Student: The target is an ankyrin repeat region protein from Enterobius vermicularis, with this sequence: MDFPYIKQLCELSKKGDLESIRRLLDKHRKDFDEGQIKEAMERALFVASEFGHLEIVQFFVNYGVNVTIRDGDGVNN

The starting design is a 92-residue minibinder: SITFRAKDKKVTFYGLKGFIRLVEEVLKNQPLSEKDKKELEDILKRVKDIEKRFLEENPDFGPDEEMFLPEEEQEKVIRLLFRFFEVLKRLN

Modelled complex:
């Protein structure tokens, strides 16, 4: 089951509202496993990048969100 | 780790401009090793080349419609984003 607040996380990333992002993540840390939260943050990372919010991009990168591009060849990294 | 699939992400011209602003902001405002500075300068050059090609190929482009980059260019931007994120990891 996906993290149910991914749309809210992406909207906050679009707006550039890092403090609300922190509150949202803190509120729900105990309710969801780290993999679900990181997957949502990965999607939000690209939204923050598209809208040019460096503080949010840096926050997600520092949190440990890790992305690997895969082009269908089975090669990772 | 979370694997990004290029087909699952869409890159618009406006998203490309957002990425350009991020790279420029880091170049201006962050302490960078010479290696990381050169990496970001290469990234910026390549993203600006993509922007230039898009505008040359779409001379009537206006703000009224969202336009996706061609798929080849989207893939290039996504790879450049990955390189950019690796630089950000080193800043801390």
């Amino acid at each position: 089951m996906d993290f149910p607040y991914i749309k809210q996380l992406c909207e906050l990333s679009k707006k550039g509202d890092l403090e609300s992002i922190r509150r949202l993540l803190d509120k729900h840390r105990k309710d969801f496993d780290e993999g679900q939260i990181k997957e949502a943050m990965e999607r939000a990372l690209f939204v923050a990048s598209e809208f040019g919010h460096l503080e949010i991009v840096q926050f997600f990168v520092n949190y440990g969100v890790n992305v690997t591009i895969r082009d269908g060849d089975g090669v990772n990294n | 780790s979370i694997t990004f699939r290029a087909k699952d992400k869409k890159v618009t011209f406006y998203g490309l401009k957002g990425f350009i602003r991020l790279v420029e902001e880091v170049l201006k405002n962050q302490p960078l090793s010479e290696k990381d500075k050169k990496e970001l300068e290469d990234i910026l050059k390549r993203v600006k080349d993509i922007e230039k090609r898009f505008l040359e190929e779409n001379p009537d482009f206006g703000p009224d419609e969202e336009m996706f980059l061609p798929e080849e260019e989207q893939e290039k931007v996504i790879r450049l984003l990955f390189r950019f994120f690796e630089v950000l990891k080193r800043l801390n």

How does it sit?

Tutor: The structures and binding changes here are computed, not measured. The binder's first helix lays L22, E25 and V26 against target L54. Its third helix sets L81, F82, F85 and L88 on a largely hydrophobic surface that includes target L45, F46, V57, V61, V67 and I69. Near the binder's N-terminus, I2 and F4 form backbone hydrogen bonds with the target loop around T68. This design is our first parent sequence.

Student: Which better describes the E25V/L88N variant: a stronger predicted binder than the parent sequence, or a weaker one?

Tutor: A much weaker one, with no reliable placement on the target. In the parent sequence, both residues touch target L54, and L88 also meets V61. Asparagine is shorter and more polar than leucine, so it probably covers that patch poorly, though E25V may contribute.

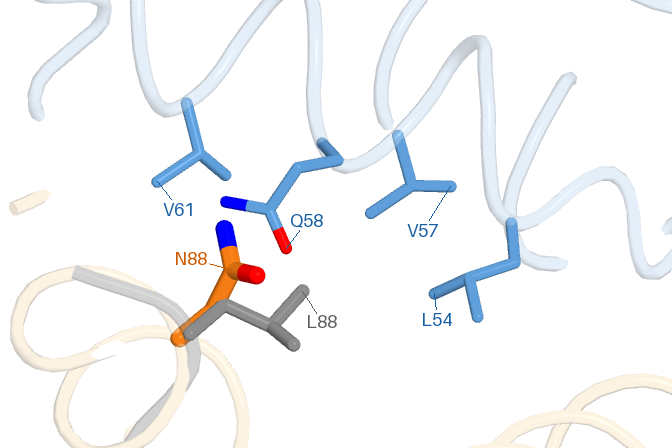
Binder L88N is overlaid on the parent pose near target L54, V57, Q58 and V61, with the old side chain gray, the new one orange and target residues blue. Throughout, dashed lines are the polar contacts of just the one model drawn; the text goes by what most predictions agree on, which may be fewer bonds.

Student: Does the L22Q/F85Y variant lose predicted affinity?

Tutor: Yes, a great deal, and its position becomes uncertain. Binder L22 normally rests on target S49, G52 and L54, and F85 on target L45, F46, V57 and V67. Both mutations bring polar groups to mostly nonpolar surroundings, where they may lack hydrogen-bond partners.

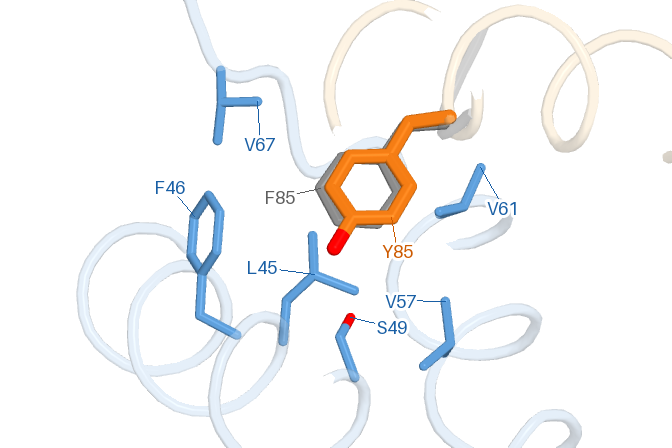
Binder F85Y is overlaid on the parent pose among target L45, F46, V57 and V67.

Student: Tell me what L88N/L91T does to predicted affinity.

Tutor: It lowers it sharply, leaving no dependable pose. Binder L91 only grazes target Q58, whereas L88 lies against target L54 and V61. A second loss involving L88N makes that mutation the likelier cause, without isolating it.

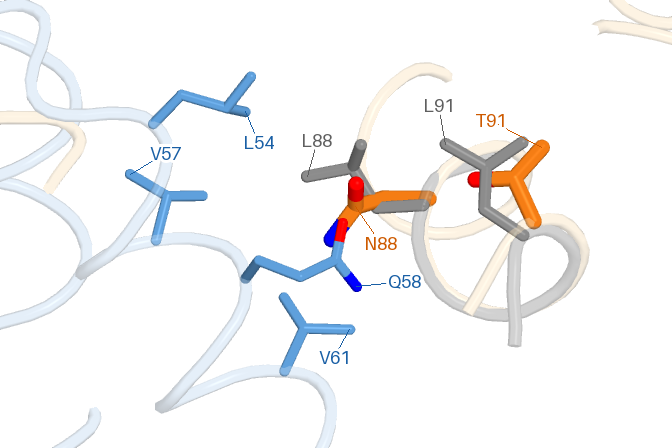
Binder L88N/L91T is overlaid on the parent pose beside target L54, Q58 and V61.

Student: What happens to binding in the F4V/E25H/R79N variant?

Tutor: It is predicted to fall steeply, and no clear docking emerges. Binder R79 has a salt bridge to target D71 that neutral asparagine cannot keep. F4 bonds to target T68 through its backbone, which valine could also do, and E25 touches target L54. Their shares cannot be separated.

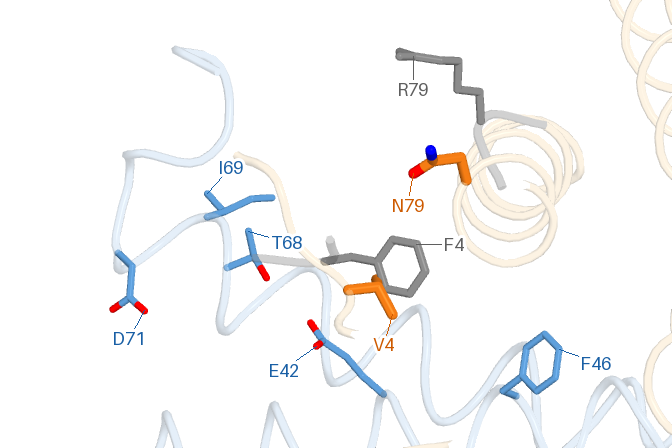
Binder F4V and R79N appear with target T68, I69 and D71.

Student: Will the target be bound less tightly after G18L/R21K?

Tutor: Yes, far less tightly in the prediction, with no settled arrangement. Binder G18 just brushes target S49, E50 and G52, and R21 brushes target E50 and F51. Lysine keeps the charge, but leucine adds bulk where glycine has no side chain, so crowding is plausible.

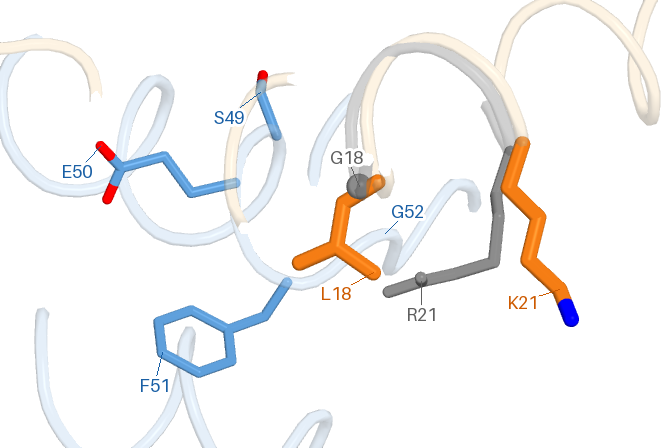
Binder G18L/R21K is overlaid on the parent pose by target S49, E50, F51 and G52.

Student: Is L22F/L88P expected to be a stronger binder or a weaker one?

Tutor: A weaker one, without a trustworthy pose. Phenylalanine may be too large where binder L22 fits against target S49, G52 and L54. Proline at 88 removes the leucine facing target V61 and tends to disrupt helices. The starting design remains the parent sequence.

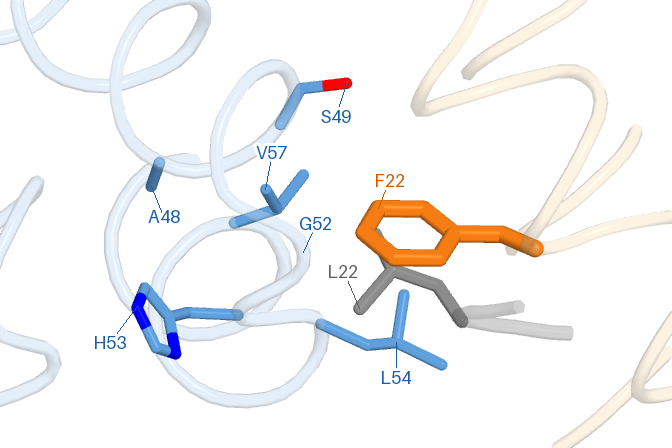
Binder L22F appears near target S49, G52, L54 and V57.

Student: Does the R21K/F82R variant lose predicted affinity?

Tutor: No, it gains affinity and becomes the parent sequence. Binder F82 touches target V67 and I69, while R82 keeps just V67, and K21 only skims target G52. The binder shifts: its Y14 and F19 gain hydrogen bonds to target E50 and S49, although I2 loses its bond to target T68 and K9 leaves target F46. The new seating may explain the gain. Tolerating K21 here also points to G18L in the earlier loss.

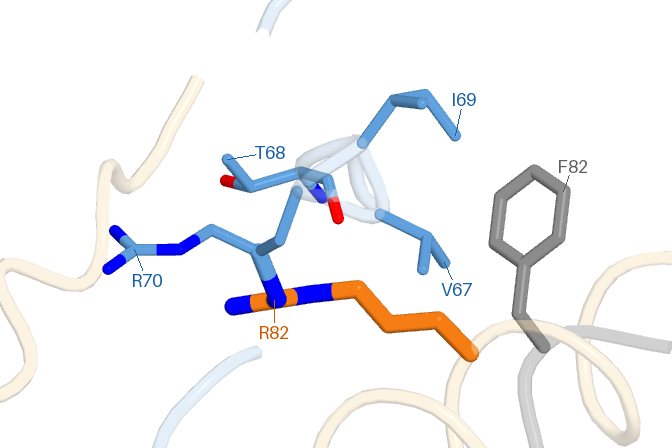
Binder F82R appears beside target V67, T68, I69 and R70.

Student: Tell me what S1D/F84W does to modelled affinity.

Tutor: It lowers it greatly, and the binder has no convincing placement. Binder S1 is on the fringe of target E42, and F84 on that of target V57. Aspartate could repel the glutamate and tryptophan could crowd the helix, but such light contacts explain little.

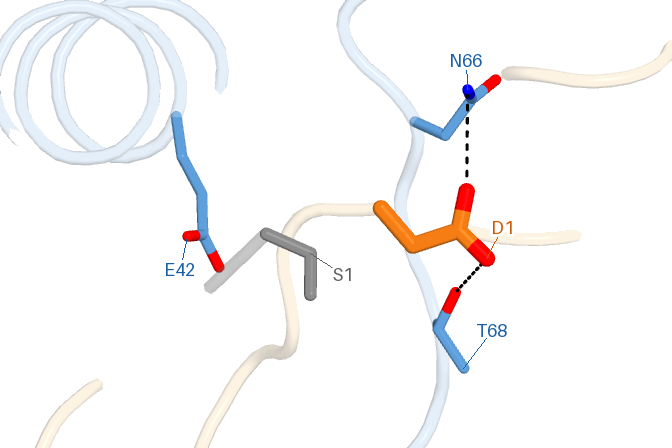
Binder S1D appears with target E42, N66 and T68.

Student: What happens to binding in the Y14D/E25Q variant?

Tutor: It likely drops a long way, with the pose unresolved. Binder Y14 lies on target E50 and F51 and bonds to E50 through its backbone. Aspartate removes the ring and brings negative charge near that glutamate, a plausible penalty. E25Q, beside target L54, looks milder but is not tested alone.

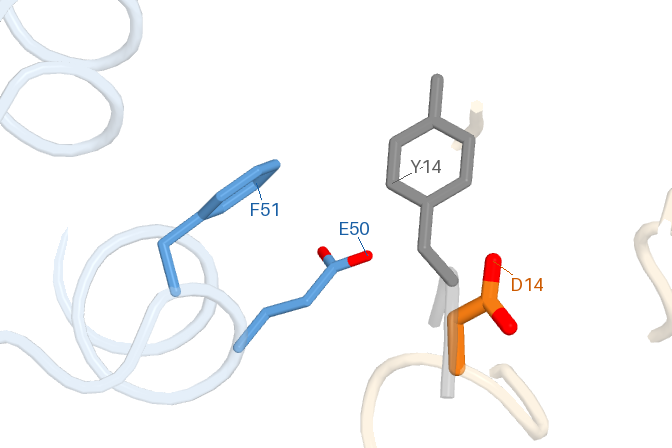
Binder Y14D appears next to target E50 and F51.

Student: Will the target be bound less tightly after I2M/G15F?

Tutor: No, more tightly by prediction, so this is the new parent sequence. Binder G15 hardly reaches target E50, but F15 spreads across target F46, S49 and E50, plausibly filling empty space. M2 gives up I2's contacts with target E42 and just grazes target D71. The pose moves again: binder K9 gains a salt bridge to E42 and joins V11 on F46, while the Y14 and F19 hydrogen bonds disappear. Neither mutation can take sole credit.

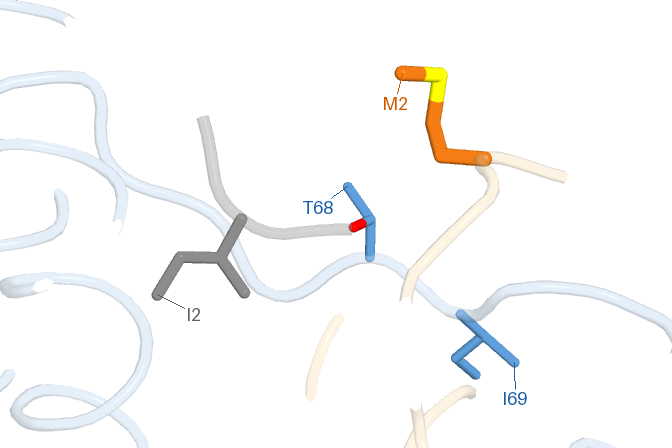
Binder I2M appears near target T68 and I69, with the old binder overlaid on the new pose.

Student: Which better describes V11I/F15W: a stronger predicted binder, or a weaker one?

Tutor: A weaker one. Binder I11 touches target F46 as valine does, and W15 keeps phenylalanine's neighbors while adding a hydrogen bond to F46's backbone. However, binder R82 loses its packing against target I69, and L88 against target Q58. The added bulk may unseat the third helix.

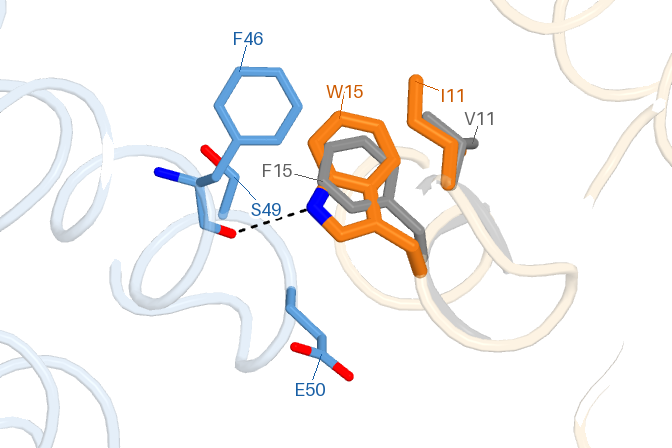
Binder V11I/F15W appears against target F46, S49 and E50.

Student: Does the F4Y/E75L/F85I variant lose predicted affinity?

Tutor: No, it gains, and all three mutations enter the parent sequence. Binder I85 keeps F85's contacts with target L45, V61 and V67 but releases V57. Y4 loses F4's contact with target I69, which L75 now lightly touches. Binder L81 gains packing on target F46 as V11 loses it, and Y14 gains packing on target E50. A smaller, still nonpolar residue at 85 may let the helix settle, but the contacts single out no cause.

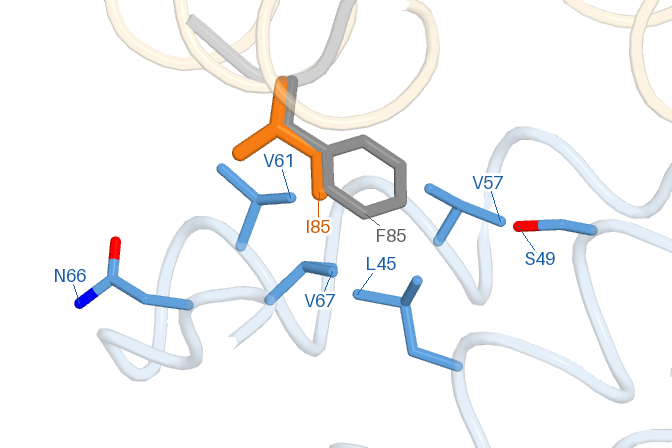
Binder F85I appears among target L45, V57, V61 and V67.

Student: Tell me what F15A/L88Q does to expected affinity.

Tutor: It lowers it severely, and no firm pose remains. Alanine cannot span target F46, S49 and E50 as binder F15 does, and glutamine puts a polar tip where binder L88 meets target Q58 and V61. Both helices probably lose support.

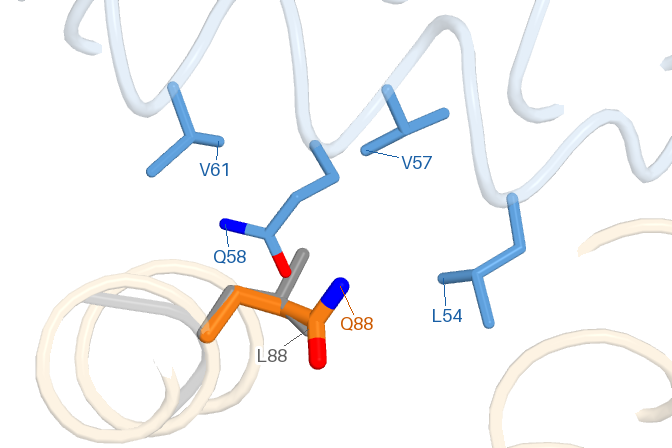
Binder L88Q is overlaid on the parent pose near target L54, Q58 and V61.

Student: What happens to binding in the K9I/R82F variant?

Tutor: It likely goes far down. Binder I9 still touches target F46 but loses lysine's salt bridge to target E42 and hydrogen bond to the T68 backbone. F82 lies along target V67, T68 and I69, yet lacks arginine's hydrogen bond to the V67 backbone. Binder I78 and L81 also lose contact with target F46 and V67, respectively. Nonpolar packing seems unable to replace those polar links.

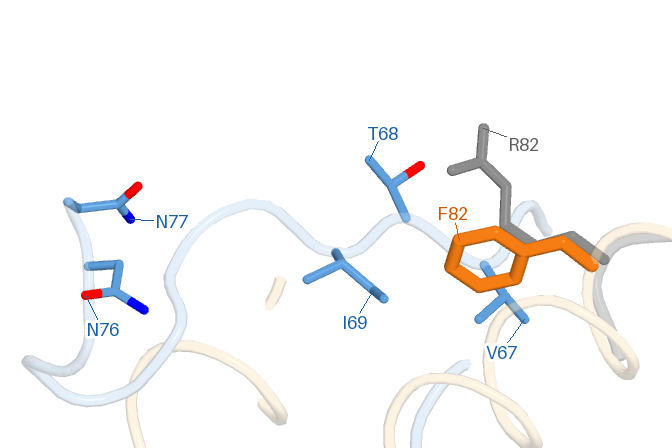
Binder R82F appears along target V67, T68 and I69.

Student: Will the target be bound less tightly after D8F/L22R?

Tutor: Yes, the prediction is much looser binding with no credible pose. Binder D8 is only marginally near target R43, but L22 now nestles against target S49, G52, H53, L54 and V57. Burying a long, charged arginine there is the likelier problem.

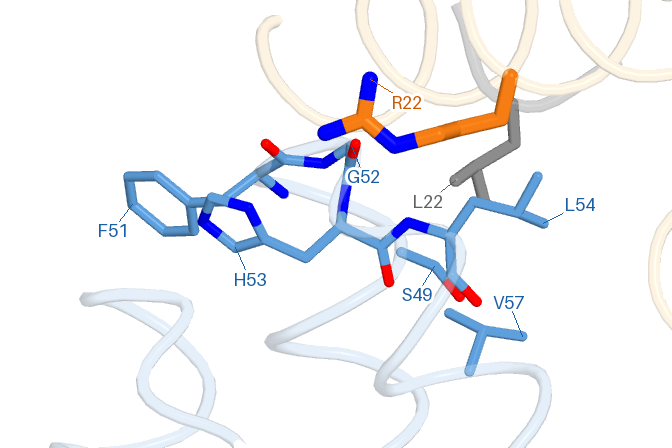
Binder L22R is overlaid on the parent pose among target S49, G52, H53, L54 and V57.

Student: Is V26P/L88K/K89E a stronger predicted binder or a weaker one?

Tutor: A far weaker one, whose placement is unclear. Proline may distort the helix where binder V26 meets target L54. K88 brings charge toward target V61, and E89 cannot donate the hydrogen bond that binder K89 makes to target N66. Any of these could matter.

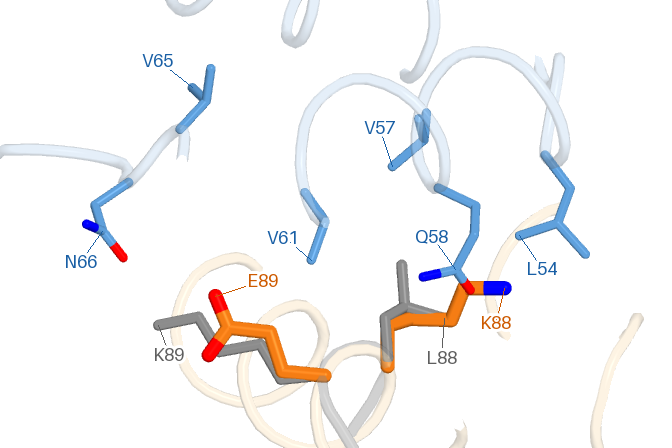
Binder L88K/K89E is overlaid on the parent pose by target Q58, V61 and N66.

Student: Which design comes out best overall?

Tutor: The one carrying I2M/F4Y/G15F/R21K/E75L/F82R/F85I. It is predicted to bind far better than the starting design, with a confidently modelled interface. Its sequence is: SMTYRAKDKKVTFYFLKGFIKLVEEVLKNQPLSEKDKKELEDILKRVKDIEKRFLEENPDFGPDEEMFLPEEEQLKVIRLLRRFIEVLKRLN

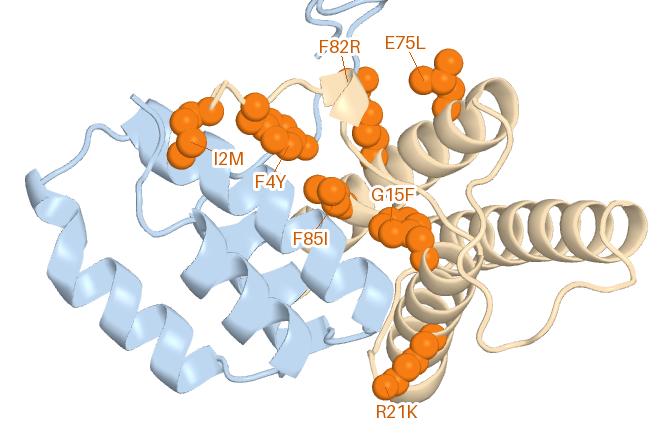
The final complex has the target in pale blue and the binder in pale orange, with side chains that differ from the start as orange spheres.

Student: What does this target want from a binder?

Tutor: The predictions favor two helices with well-fitted nonpolar side chains. On the first, binder F15 covers target F46, S49 and E50 alongside Y14, while L22, E25 and V26 meet target L54. On the third, binder I78 and L81 cover target F46, I85 meets target L45, V61 and V67, and L88 rests on target Q58 and V61. Around these, long positive side chains supply polar links: binder K9 to target E42 and T68, R82 to the target V67 backbone, and K89 to target N66.

Since mutations always come in groups, the cautions are inferences. The predictions argue against polar or charged replacements at binder positions 22 and 88, a hydroxyl-bearing ring at 85, proline in the contact helices, and trading away the K9 and R82 pair. Size seems to matter too: they favor glycine over leucine at 18, leucine over phenylalanine at 22, and phenylalanine over either alanine or tryptophan at 15.